A computed minibinder against the flagellar protein FliT of Halotalea alkalilenta

The surface covered by the binder is a helical face of FliT, a protein known in other bacteria as an export chaperone of the flagellum. Nonpolar side chains run through it, among them Leu47, Leu50, Met54, Ile58, Ile78, Leu88, Leu95 and Met99. Charged groups lie around and between them: acidic Asp37, Glu38, Asp41, Glu51, Glu55 and Asp57, and basic Arg70, Arg71, Arg85, Arg91 and Arg92. A binder therefore meets greasy patches bordered by charges of both signs.

The binder is a 93-residue chain with two main helices, called helix 1 and helix 2 below, joined by a loop. Structures and outcomes alike were computed; the changes in binding are predictions, and none was measured. In each round, one or two substitutions were made on the running best. The starting model gave no pose clear enough for its contacts to be read.

Target sequence: MPPDSRQLVSLDLNERYRSLLARTDVMLGLAREQCWDELIDEGVGYLIQLEAVMEADIAIEEAFAVRLERRELVAKIIANDAEIRNYLRLRREELRGLMRHTDASKRAGIAYQRFQE

Starting binder sequence: MFLPFFFFFLRAEEIEEKKKKKSDDEESEKLVVRLLKLLHDTVRELIRYMKGSADDGDPNSEETEKLFKELQKRIREIDDLIREAQRYRRRRR

Backbone model:
Amino acid sequence: MPPDSRQLVSLDLNERYRSLLARTDVMLGLAREQCWDELIDEGVGYLIQLEAVMEADIAIEEAFAVRLERRELVAKIIANDAEIRNYLRLRREELRGLMRHTDASKRAGIAYQRFQE
Amino acid sequence: MFLPFFFFFLRAEEIEEKKKKKSDDEESEKLVVRLLKLLHDTVRELIRYMKGSADDGDPNSEETEKLFKELQKRIREIDDLIREAQRYRRRRR
């Protein structure tokens, strides 16, 4: 690959990482609005796109400034990911609480039946 | 105390509805847990990749190849998550 073509591919790759960052912003919005099914769908799409971008990234020689910009974009992606994971942990605990509540109501119903006998 | 049989029938219907809702919540929780794990592992590998790329400047190093192979393994895990999500949606419809 000619050196000028590698610089264009490297700049295009940064744009793809910017697109990934934008997807994590969408995911954060979905998590904040508690749109969990949409968040799962968007998360799957994000993971597929991320894998494709990293495959394209593997063999690029690039200028230091372009590499530094990419590191900054990735850092922001990682920060958004961490916040998204916190929302997902809270959602998991909510679901586990709902399941415990259903179990407690079942046990209370059984105990109530036995008192009437 | 009046309507004791009606009370028992209402509780039985309520239990059946909560049992189905609990099953849906269990599947949703599995998908959330799976997504959490995949996001965590993928970002960890991305951090390692970017650190290796920045430190030694060799994008074709053994570390880069190893990270790429780990990412390929994650592709199969993503496929599993997609199938689980599709199965979950069919049950909800």
């Amino acid at each position: 690959m000619p050196p000028d073509s590698r610089q264009l591919v490297s700049l295009d790759l940064n744009e793809r990482y910017r697109s990934l960052l934008a997807r994590t912003d969408v995911m954060l919005g979905l998590a904040r609005e508690q749109c969990w099914d949409e968040l799962i769908d968007e998360g799957v799409g994000y993971l597929i796109q991320l894998e494709a971008v990293m495959e394209a990234d593997i063999a690029i020689e690039e200028a230091f400034a372009v590499r530094l910009e990419r590191r900054e974009l990735v850092a922001k992606i990682i920060a958004n990911d961490a916040e998204i994971r916190n929302y997902l942990r809270l959602r998991r605990e909510e679901l586990r609480g709902l399941m415990r509540h259903t179990d407690a109501s079942k046990r209370a119903g059984i105990a109530y039946q036995r008192f009437q006998e | 105390m009046f309507l004791p049989f009606f009370f028992f029938f209402l509780r039985a219907e309520e239990i059946e509805e909560k049992k189905k809702k609990k099953s849906d919540d269990e599947e949703s929780e599995k998908l959330v847990v799976r997504l959490l794990k995949l996001l965590h592992d993928t970002v960890r590998e991305l951090i390692r990749y970017m650190k290796g790329s920045a430190d030694d400047g060799d994008p074709n190093s053994e570390e880069t190849e190893k990270l790429f192979k780990e990412l390929q393994k994650r592709i199969r895990e993503i496929d599993d998550l997609i199938r689980e999500a599709q199965r979950y949606r069919r049950r909800r419809r």

Round 1. Substitution S28Q, in helix 1 — predicted effect: favorable for binding. It was carried forward as the new running best. No reliable contacts were available for Ser28, so the two side chains cannot be compared directly. In the new model, Gln28 hydrogen-bonded to the target's Asp37 and Arg91 and packed against its Leu95. A longer polar side chain probably suits this mixed spot, where charged and nonpolar groups lie together.

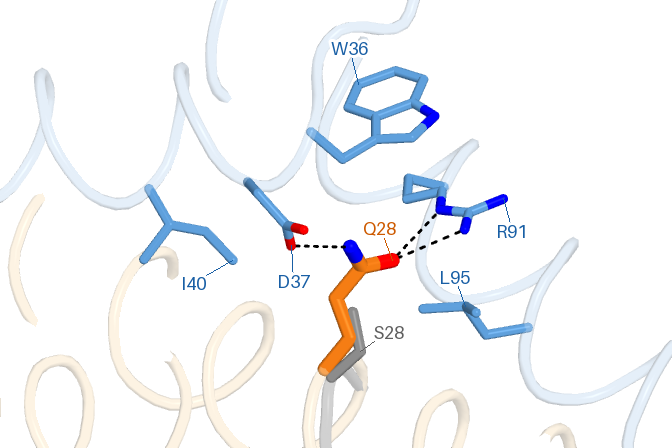
Close-up of S28Q, with the old side chain in gray, the new one in orange, and the target's Trp36, Asp37, Ile40, Arg91 and Leu95 in blue. Each close-up shows one of several predicted models, with close polar atoms joined by dashes; the text goes by what most predictions agree on, which may be fewer bonds.

Round 2. D25Y in helix 1 and I78N in helix 2: predicted to be probably a better binder, and both substitutions were carried forward. Asp25 had packed only on the target's Leu95, whereas Tyr25 also reached Leu98 and Met99. Ile78 had touched Leu47 and Glu51; Asn78 kept no steady contact. The larger aromatic ring presumably suited the nonpolar patch better than a small acid did, but the pair was not separated, so neither substitution can be credited alone.

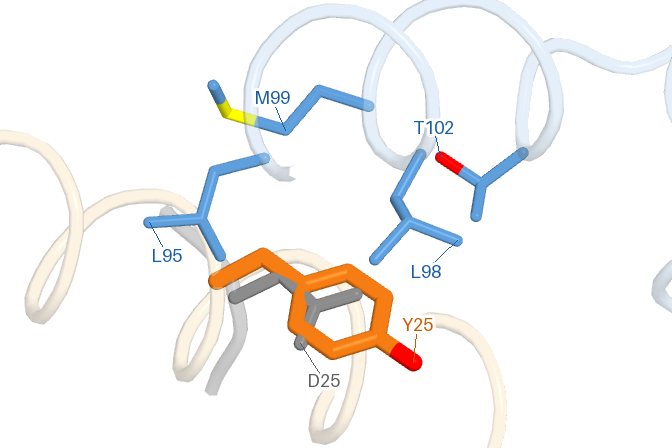
Close-up of D25Y with the target's Leu95, Leu98, Met99 and Thr102.

Round 3. Judged against the running best, the F68A variant's predicted hold on the target was looser, and Phe68 was kept. This helix 2 residue had packed against the target's Met54, Asp57 and Ile58. Ala68 grazed only Ile58. The likely reason is size: alanine offers too little nonpolar surface to replace the ring. New contacts from binder residues Val32, Thr42 and Tyr49 did not make up for it in the prediction.

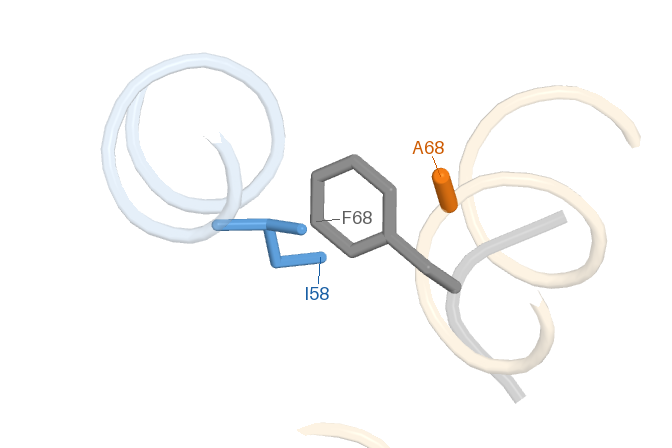
Close-up of F68A with the target's Ile58, the old binder laid onto the new pose.

Round 4. Substitutions L31M in helix 1 and Q72E in helix 2 — predicted effect: unfavorable for binding. Neither was kept. Met31 packed on the target's Ile40, just as Leu31 had. Gln72 had lightly touched Glu51 and Glu55, and Glu72 lost even that. Repulsion between like charges may have contributed, since Glu72 faced two target acids, but the paired test does not prove it.

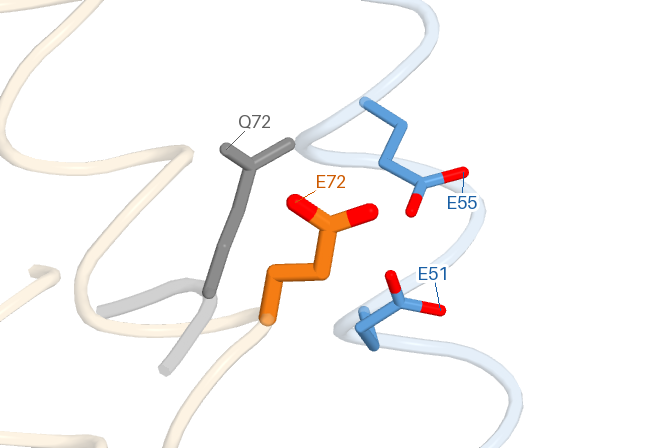
Close-up of Q72E with the target's Glu51 and Glu55.

Round 5. M50R, near the end of helix 1: predicted to be probably a neutral change, so the running best stayed as it was. Met50 had packed on the target's Arg71 and Val74. Arg50 left Arg71, kept Val74 and added Ala75. The long carbon portion of arginine can still cover small nonpolar side chains, which may explain why the swap cost little.

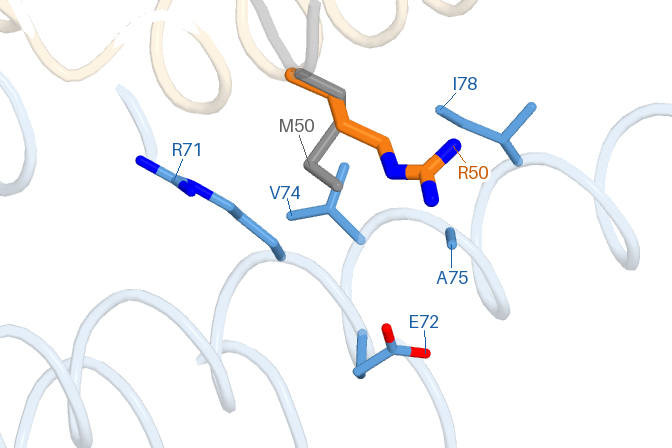
Close-up of M50R with the target's Arg71, Glu72, Val74, Ala75 and Ile78.

Round 6. Judged against the running best, the hold of the variant with Y25T and L39Y, both in helix 1, was predicted to be far looser. Both were dropped. Tyr25 had packed on the target's Leu95, Leu98 and Met99, and Leu39 on Tyr46, Leu47, Asp81 and Arg85. The new model gave no trustworthy placement for either replacement. Threonine is much smaller than tyrosine, and tyrosine bulkier than leucine, so either misfit could be to blame.

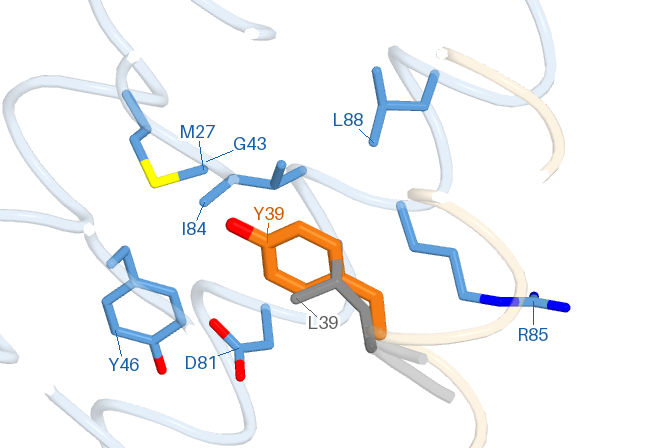
Close-up of L39Y with the target's Met27, Gly43, Tyr46, Asp81, Ile84, Arg85 and Leu88.

Round 7. Substitutions L36I in helix 1 and I75A in helix 2 — predicted effect: neutral for binding. Neither was carried forward. Leu36 had packed on the target's Arg85 and Leu88; Ile36 kept Leu88 and exchanged Arg85 for Arg89. Ile75 had packed on Glu51, which Ala75 only brushed. Leucine and isoleucine are similar in size and polarity, which fits the small predicted effect. Elsewhere, contacts were both gained and lost.

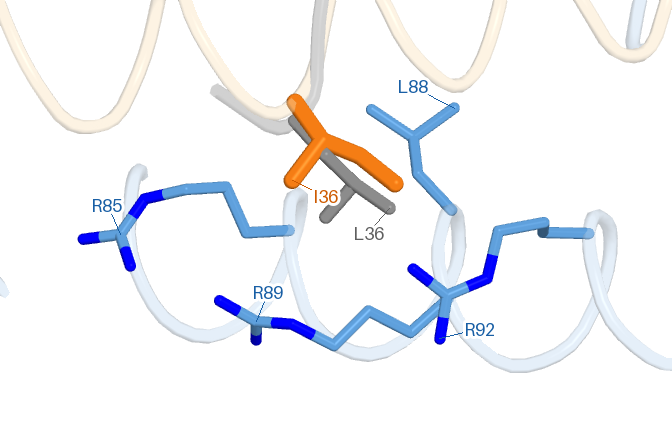
Close-up of L36I with the target's Arg85, Leu88, Arg89 and Arg92.

Round 8. Y49Q in helix 1 and I75R in helix 2: predicted to be probably a neutral change, and the running best was retained. Tyr49 had hydrogen-bonded to the target's Asp57 and Arg67. Gln49 bonded instead to the backbone of Met54 and packed on that residue. Ile75 had packed on Glu51, while Arg75 formed a salt bridge with Glu55 and a hydrogen bond to Glu51 through its own backbone. The new attraction between opposite charges may have offset losses elsewhere.

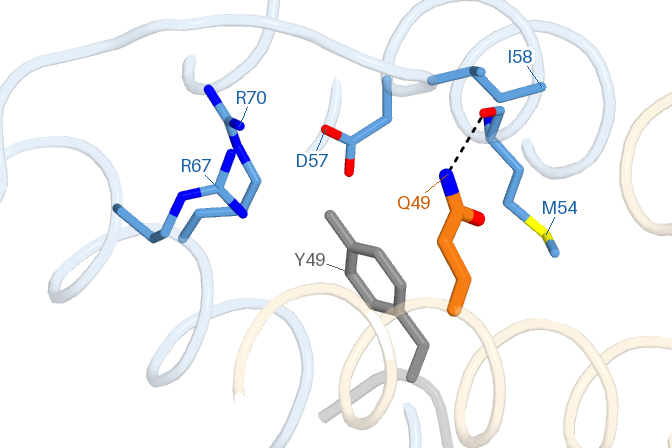
Close-up of Y49Q with the target's Met54, Asp57, Ile58, Arg67 and Arg70.

Round 9. Judged against the running best, the hold of the variant with F8G in helix 1 and L81F in helix 2 was predicted to be far firmer. Both were carried forward. Residue 8 had no steady target contact before or after, and residue 81 packed on the target's Val44 in both forms. Binder residues Phe68, Leu71 and Gln72 gained contacts with Glu51, but a salt bridge from Glu29 to the target's Arg92 was lost. These contacts do not explain so large a predicted gain, nor show which substitution mattered.

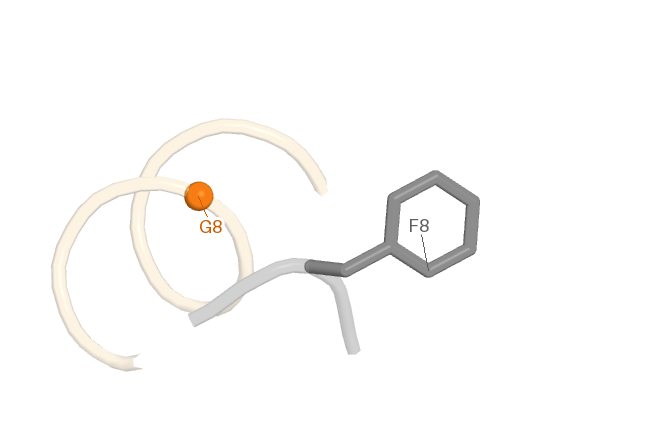
Close-up of F8G, with no target residue near enough to be drawn.

Round 10. Substitutions I47L in helix 1 and R89F in helix 2 — predicted effect: strongly unfavorable for binding. Both were rejected. Leu47 packed on the target's Ile78, as Ile47 had. Arg89 had made a salt bridge with Glu38 and packed on Asp41; Phe89 packed on Asp37, Ile40 and Asp41 but carried no charge. Removing a positive charge from an acidic neighborhood is a plausible cause, though I47L was tested alongside it.

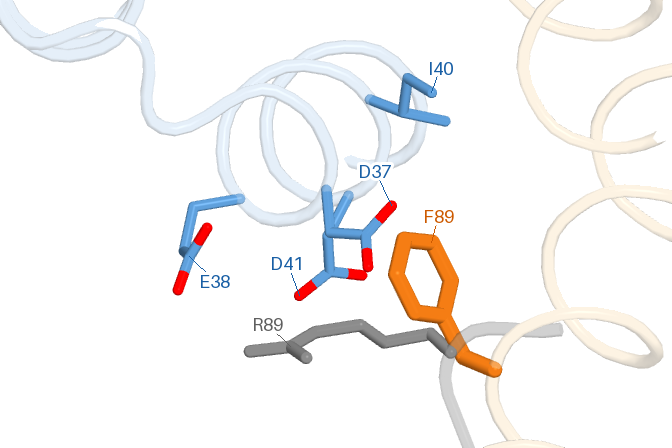
Close-up of R89F with the target's Asp37, Glu38, Ile40 and Asp41.

Round 11. H40I in helix 1 and F68Y in helix 2: predicted to be probably a much worse binder, so neither was kept. His40 had barely met the target's Arg85, and Ile40 packed on it. Phe68 had packed on Glu51, Met54, Glu55 and Ile58. Tyr68 lost Glu51, held the other three and added a hydrogen bond to Glu55. On contacts alone the variant looks comparable, so they leave the large predicted loss unexplained.

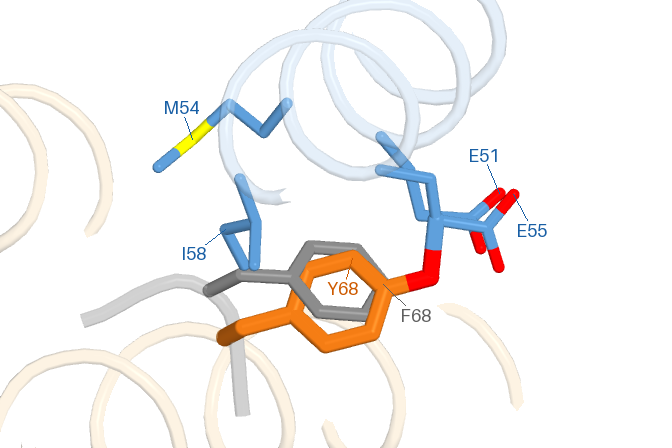
Close-up of F68Y with the target's Glu51, Met54, Glu55 and Ile58.

Round 12. Judged against the running best, the R92H variant's predicted hold on the target was looser, and binder Arg92 was retained. This residue lies in the tail after helix 2, where it had formed a salt bridge with the target's Asp37. His92 made only slight contact with that acid. Histidine is shorter and usually uncharged near neutral pH, so the weaker attraction probably mattered.

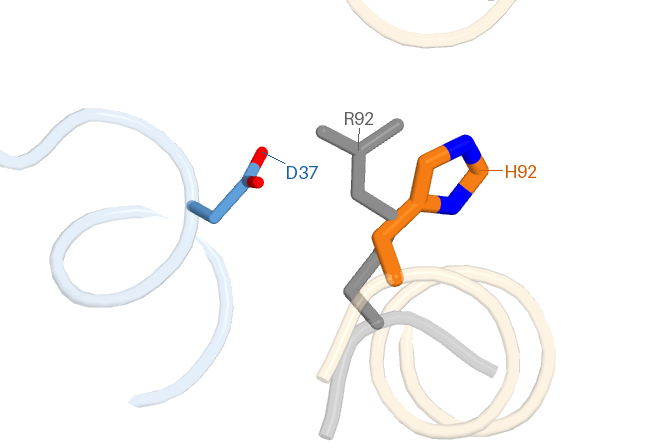
Close-up of R92H with the target's Asp37.

Round 13. Substitutions L35W in helix 1 and I75L in helix 2 — predicted effect: unfavorable for binding. The running best was unchanged. Leu35 had packed on the target's Ile40, Gly43 and Leu88; Trp35 kept these and added Met27 and Leu39. Leu75 kept Glu51 and added Leu50. Both residues thus gained contacts while the prediction worsened. Tryptophan's bulk may have a cost that the contacts do not show, but the pair was not separated.

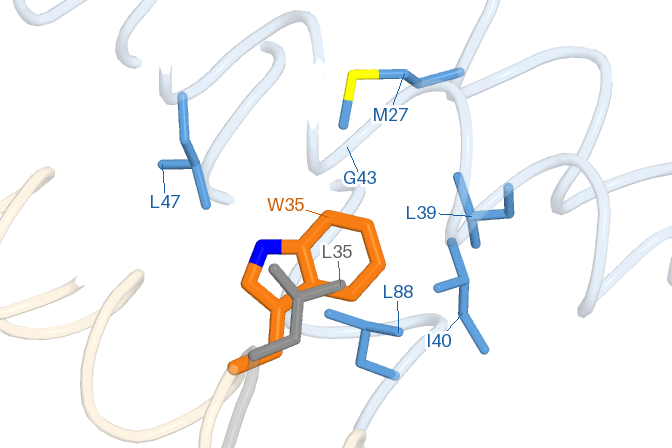
Close-up of L35W with the target's Met27, Leu39, Ile40, Gly43, Leu47 and Leu88.

Round 14. M50R, now tested on the newer running best, and D58P in the loop between the helices: predicted to be probably a better binder, and both were carried forward. Met50 had packed on the target's Arg71, Val74 and Ala75. Arg50 moved off Arg71 and packed on Ala75 and Ile78. Asp58 had no steady contact, and Pro58 only skimmed Arg67. Proline may stiffen the loop, but the contacts do not settle which substitution helped, or whether both were needed.

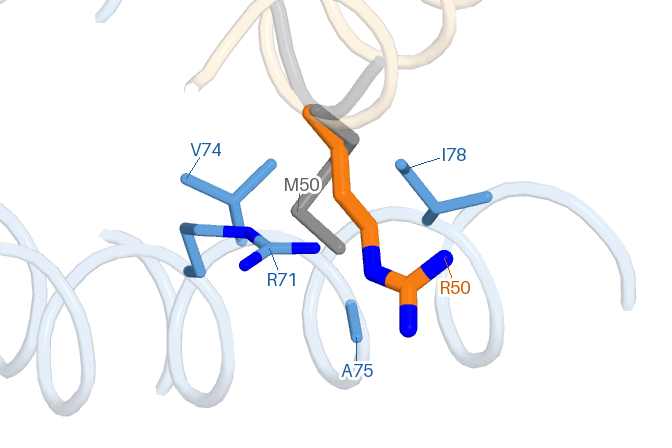
Close-up of M50R with the target's Arg71, Val74, Ala75 and Ile78.

Round 15. Judged against the running best, the hold of the variant with L39M and V43I, both in helix 1, was predicted to be far looser. Both were discarded. Leu39 had packed on the target's Tyr46, Leu47 and Arg85. Met39 lost Leu47 but added Asp81 and Ile84. Ile43 packed on Ile78 and Asp81, as Val43 had. The replacements are nonpolar and the contact changes modest, so the size of the predicted loss remains unexplained.

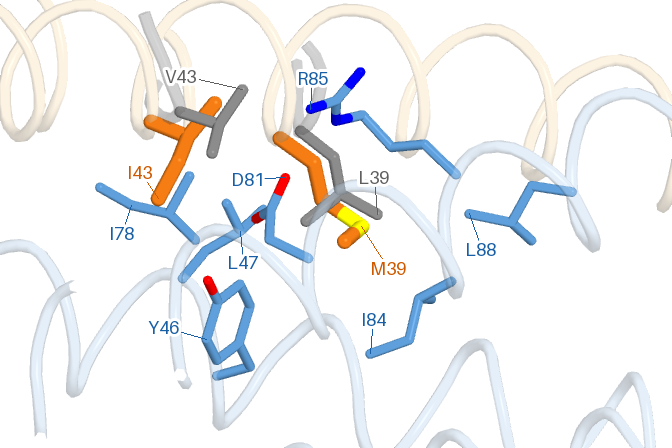
Close-up of L39M and V43I with the target's Tyr46, Leu47, Ile78, Asp81, Ile84, Arg85 and Leu88.

Round 16. Substitutions K19R and L35M, both in helix 1 — predicted effect: neutral for binding. Neither was adopted. Lys19 had just met the target's Lys106, and Arg19 made no steady contact. Met35 kept Leu35's contacts with Ile40, Gly43 and Leu88 and added Val44 and Leu47. Methionine is nonpolar and close to leucine in size, which is consistent with its being tolerated here.

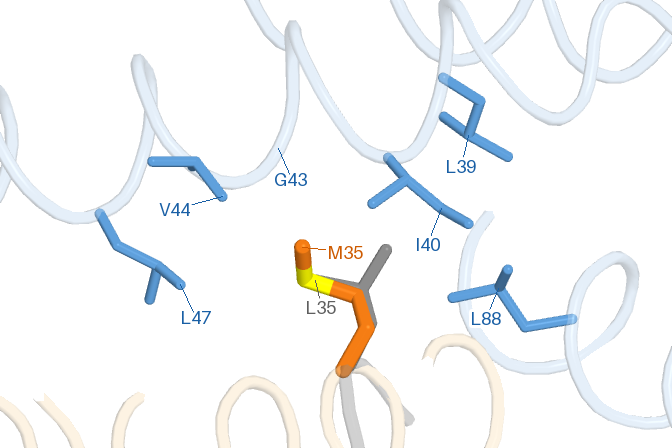
Close-up of L35M with the target's Leu39, Ile40, Gly43, Val44, Leu47 and Leu88.

Round 17. F68W in helix 2 and R92A in the tail: predicted to be probably a worse binder, so both original residues stayed. Phe68 had packed on the target's Glu51, Met54, Glu55 and Ile58. Trp68 packed only on Met54 and Glu55, with a hydrogen bond to the backbone of Glu51. Ala92 lost the salt bridge to Asp37 and barely met it. The missing positive charge is a likely contributor, but the share due to each substitution is unknown.

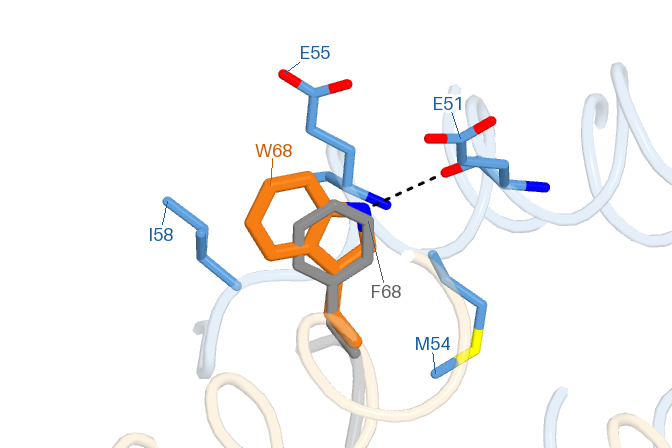
Close-up of F68W with the target's Glu51, Met54, Glu55 and Ile58.

Round 18. Judged against the running best, the Y49K variant's predicted hold on the target was far looser, and Tyr49 was kept. This helix 1 residue had packed on the target's Met54, Asp57, Arg70 and Val74, with a hydrogen bond to Asp57. Lys49 formed a salt bridge with Asp57 and packed on it, but lost the other three. Placing a positive charge near the target's Arg70 may have outweighed the attraction to Asp57.

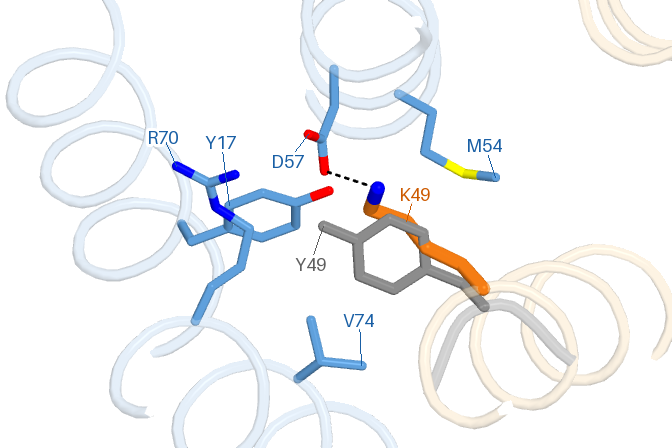
Close-up of Y49K with the target's Tyr17, Met54, Asp57, Arg70 and Val74.

The overall best was the design from round 14, which carries F8G, D25Y, S28Q, M50R, D58P, I78N and L81F. It was predicted to bind far better than the starting design.

Final binder sequence: MFLPFFFGFLRAEEIEEKKKKKSDYEEQEKLVVRLLKLLHDTVRELIRYRKGSADDGPPNSEETEKLFKELQKRIRENDDFIREAQRYRRRRR

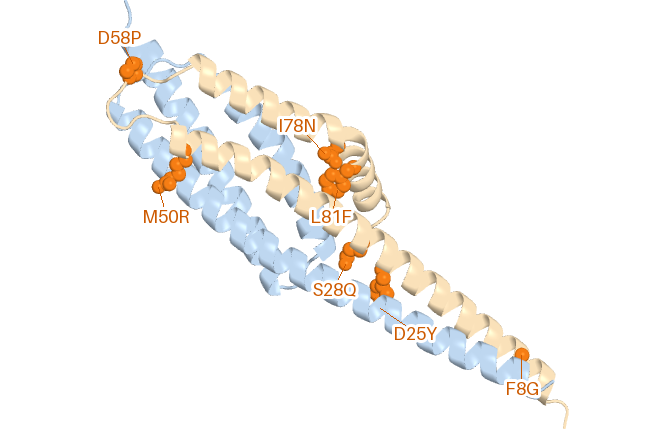
The whole final complex, with the target in pale blue, the binder in pale orange, and the side chains that differ from the start as orange spheres.

What this target wants from a binder

The predictions favor a nonpolar stripe along helix 1. Leu39 is best left alone: tyrosine and methionine both came with large predicted losses, though each was tested with a partner. Position 35 appears to accept leucine or methionine, while tryptophan is doubtful. Tyr25 suits the patch formed by the target's Leu95, Leu98 and Met99, and nearby Gln28 has the clearer support, having been tested alone.

On helix 2, phenylalanine is favored at position 68, beside Met54 and Ile58. Alanine was predicted to be worse on its own; tyrosine and tryptophan also fared worse, but in pairs. Position 75 looks more forgiving, since alanine and arginine each appeared in roughly neutral pairs.

Charge should answer charge. Positive side chains are favored at binder positions 89 and 92, facing the target's Asp41 and Asp37. The evidence is firmer at 92, where histidine alone was predicted to weaken binding. A glutamate at position 72, close to the target's Glu51 and Glu55, is better avoided. So is lysine at position 49, where tyrosine both packs and hydrogen-bonds. Arginine at position 50 is acceptable and was part of a favorable pair.

The benefits that came with F8G, L81F, I78N and D58P are less instructive, because each was tested only in a pair and the contacts do not reveal its share.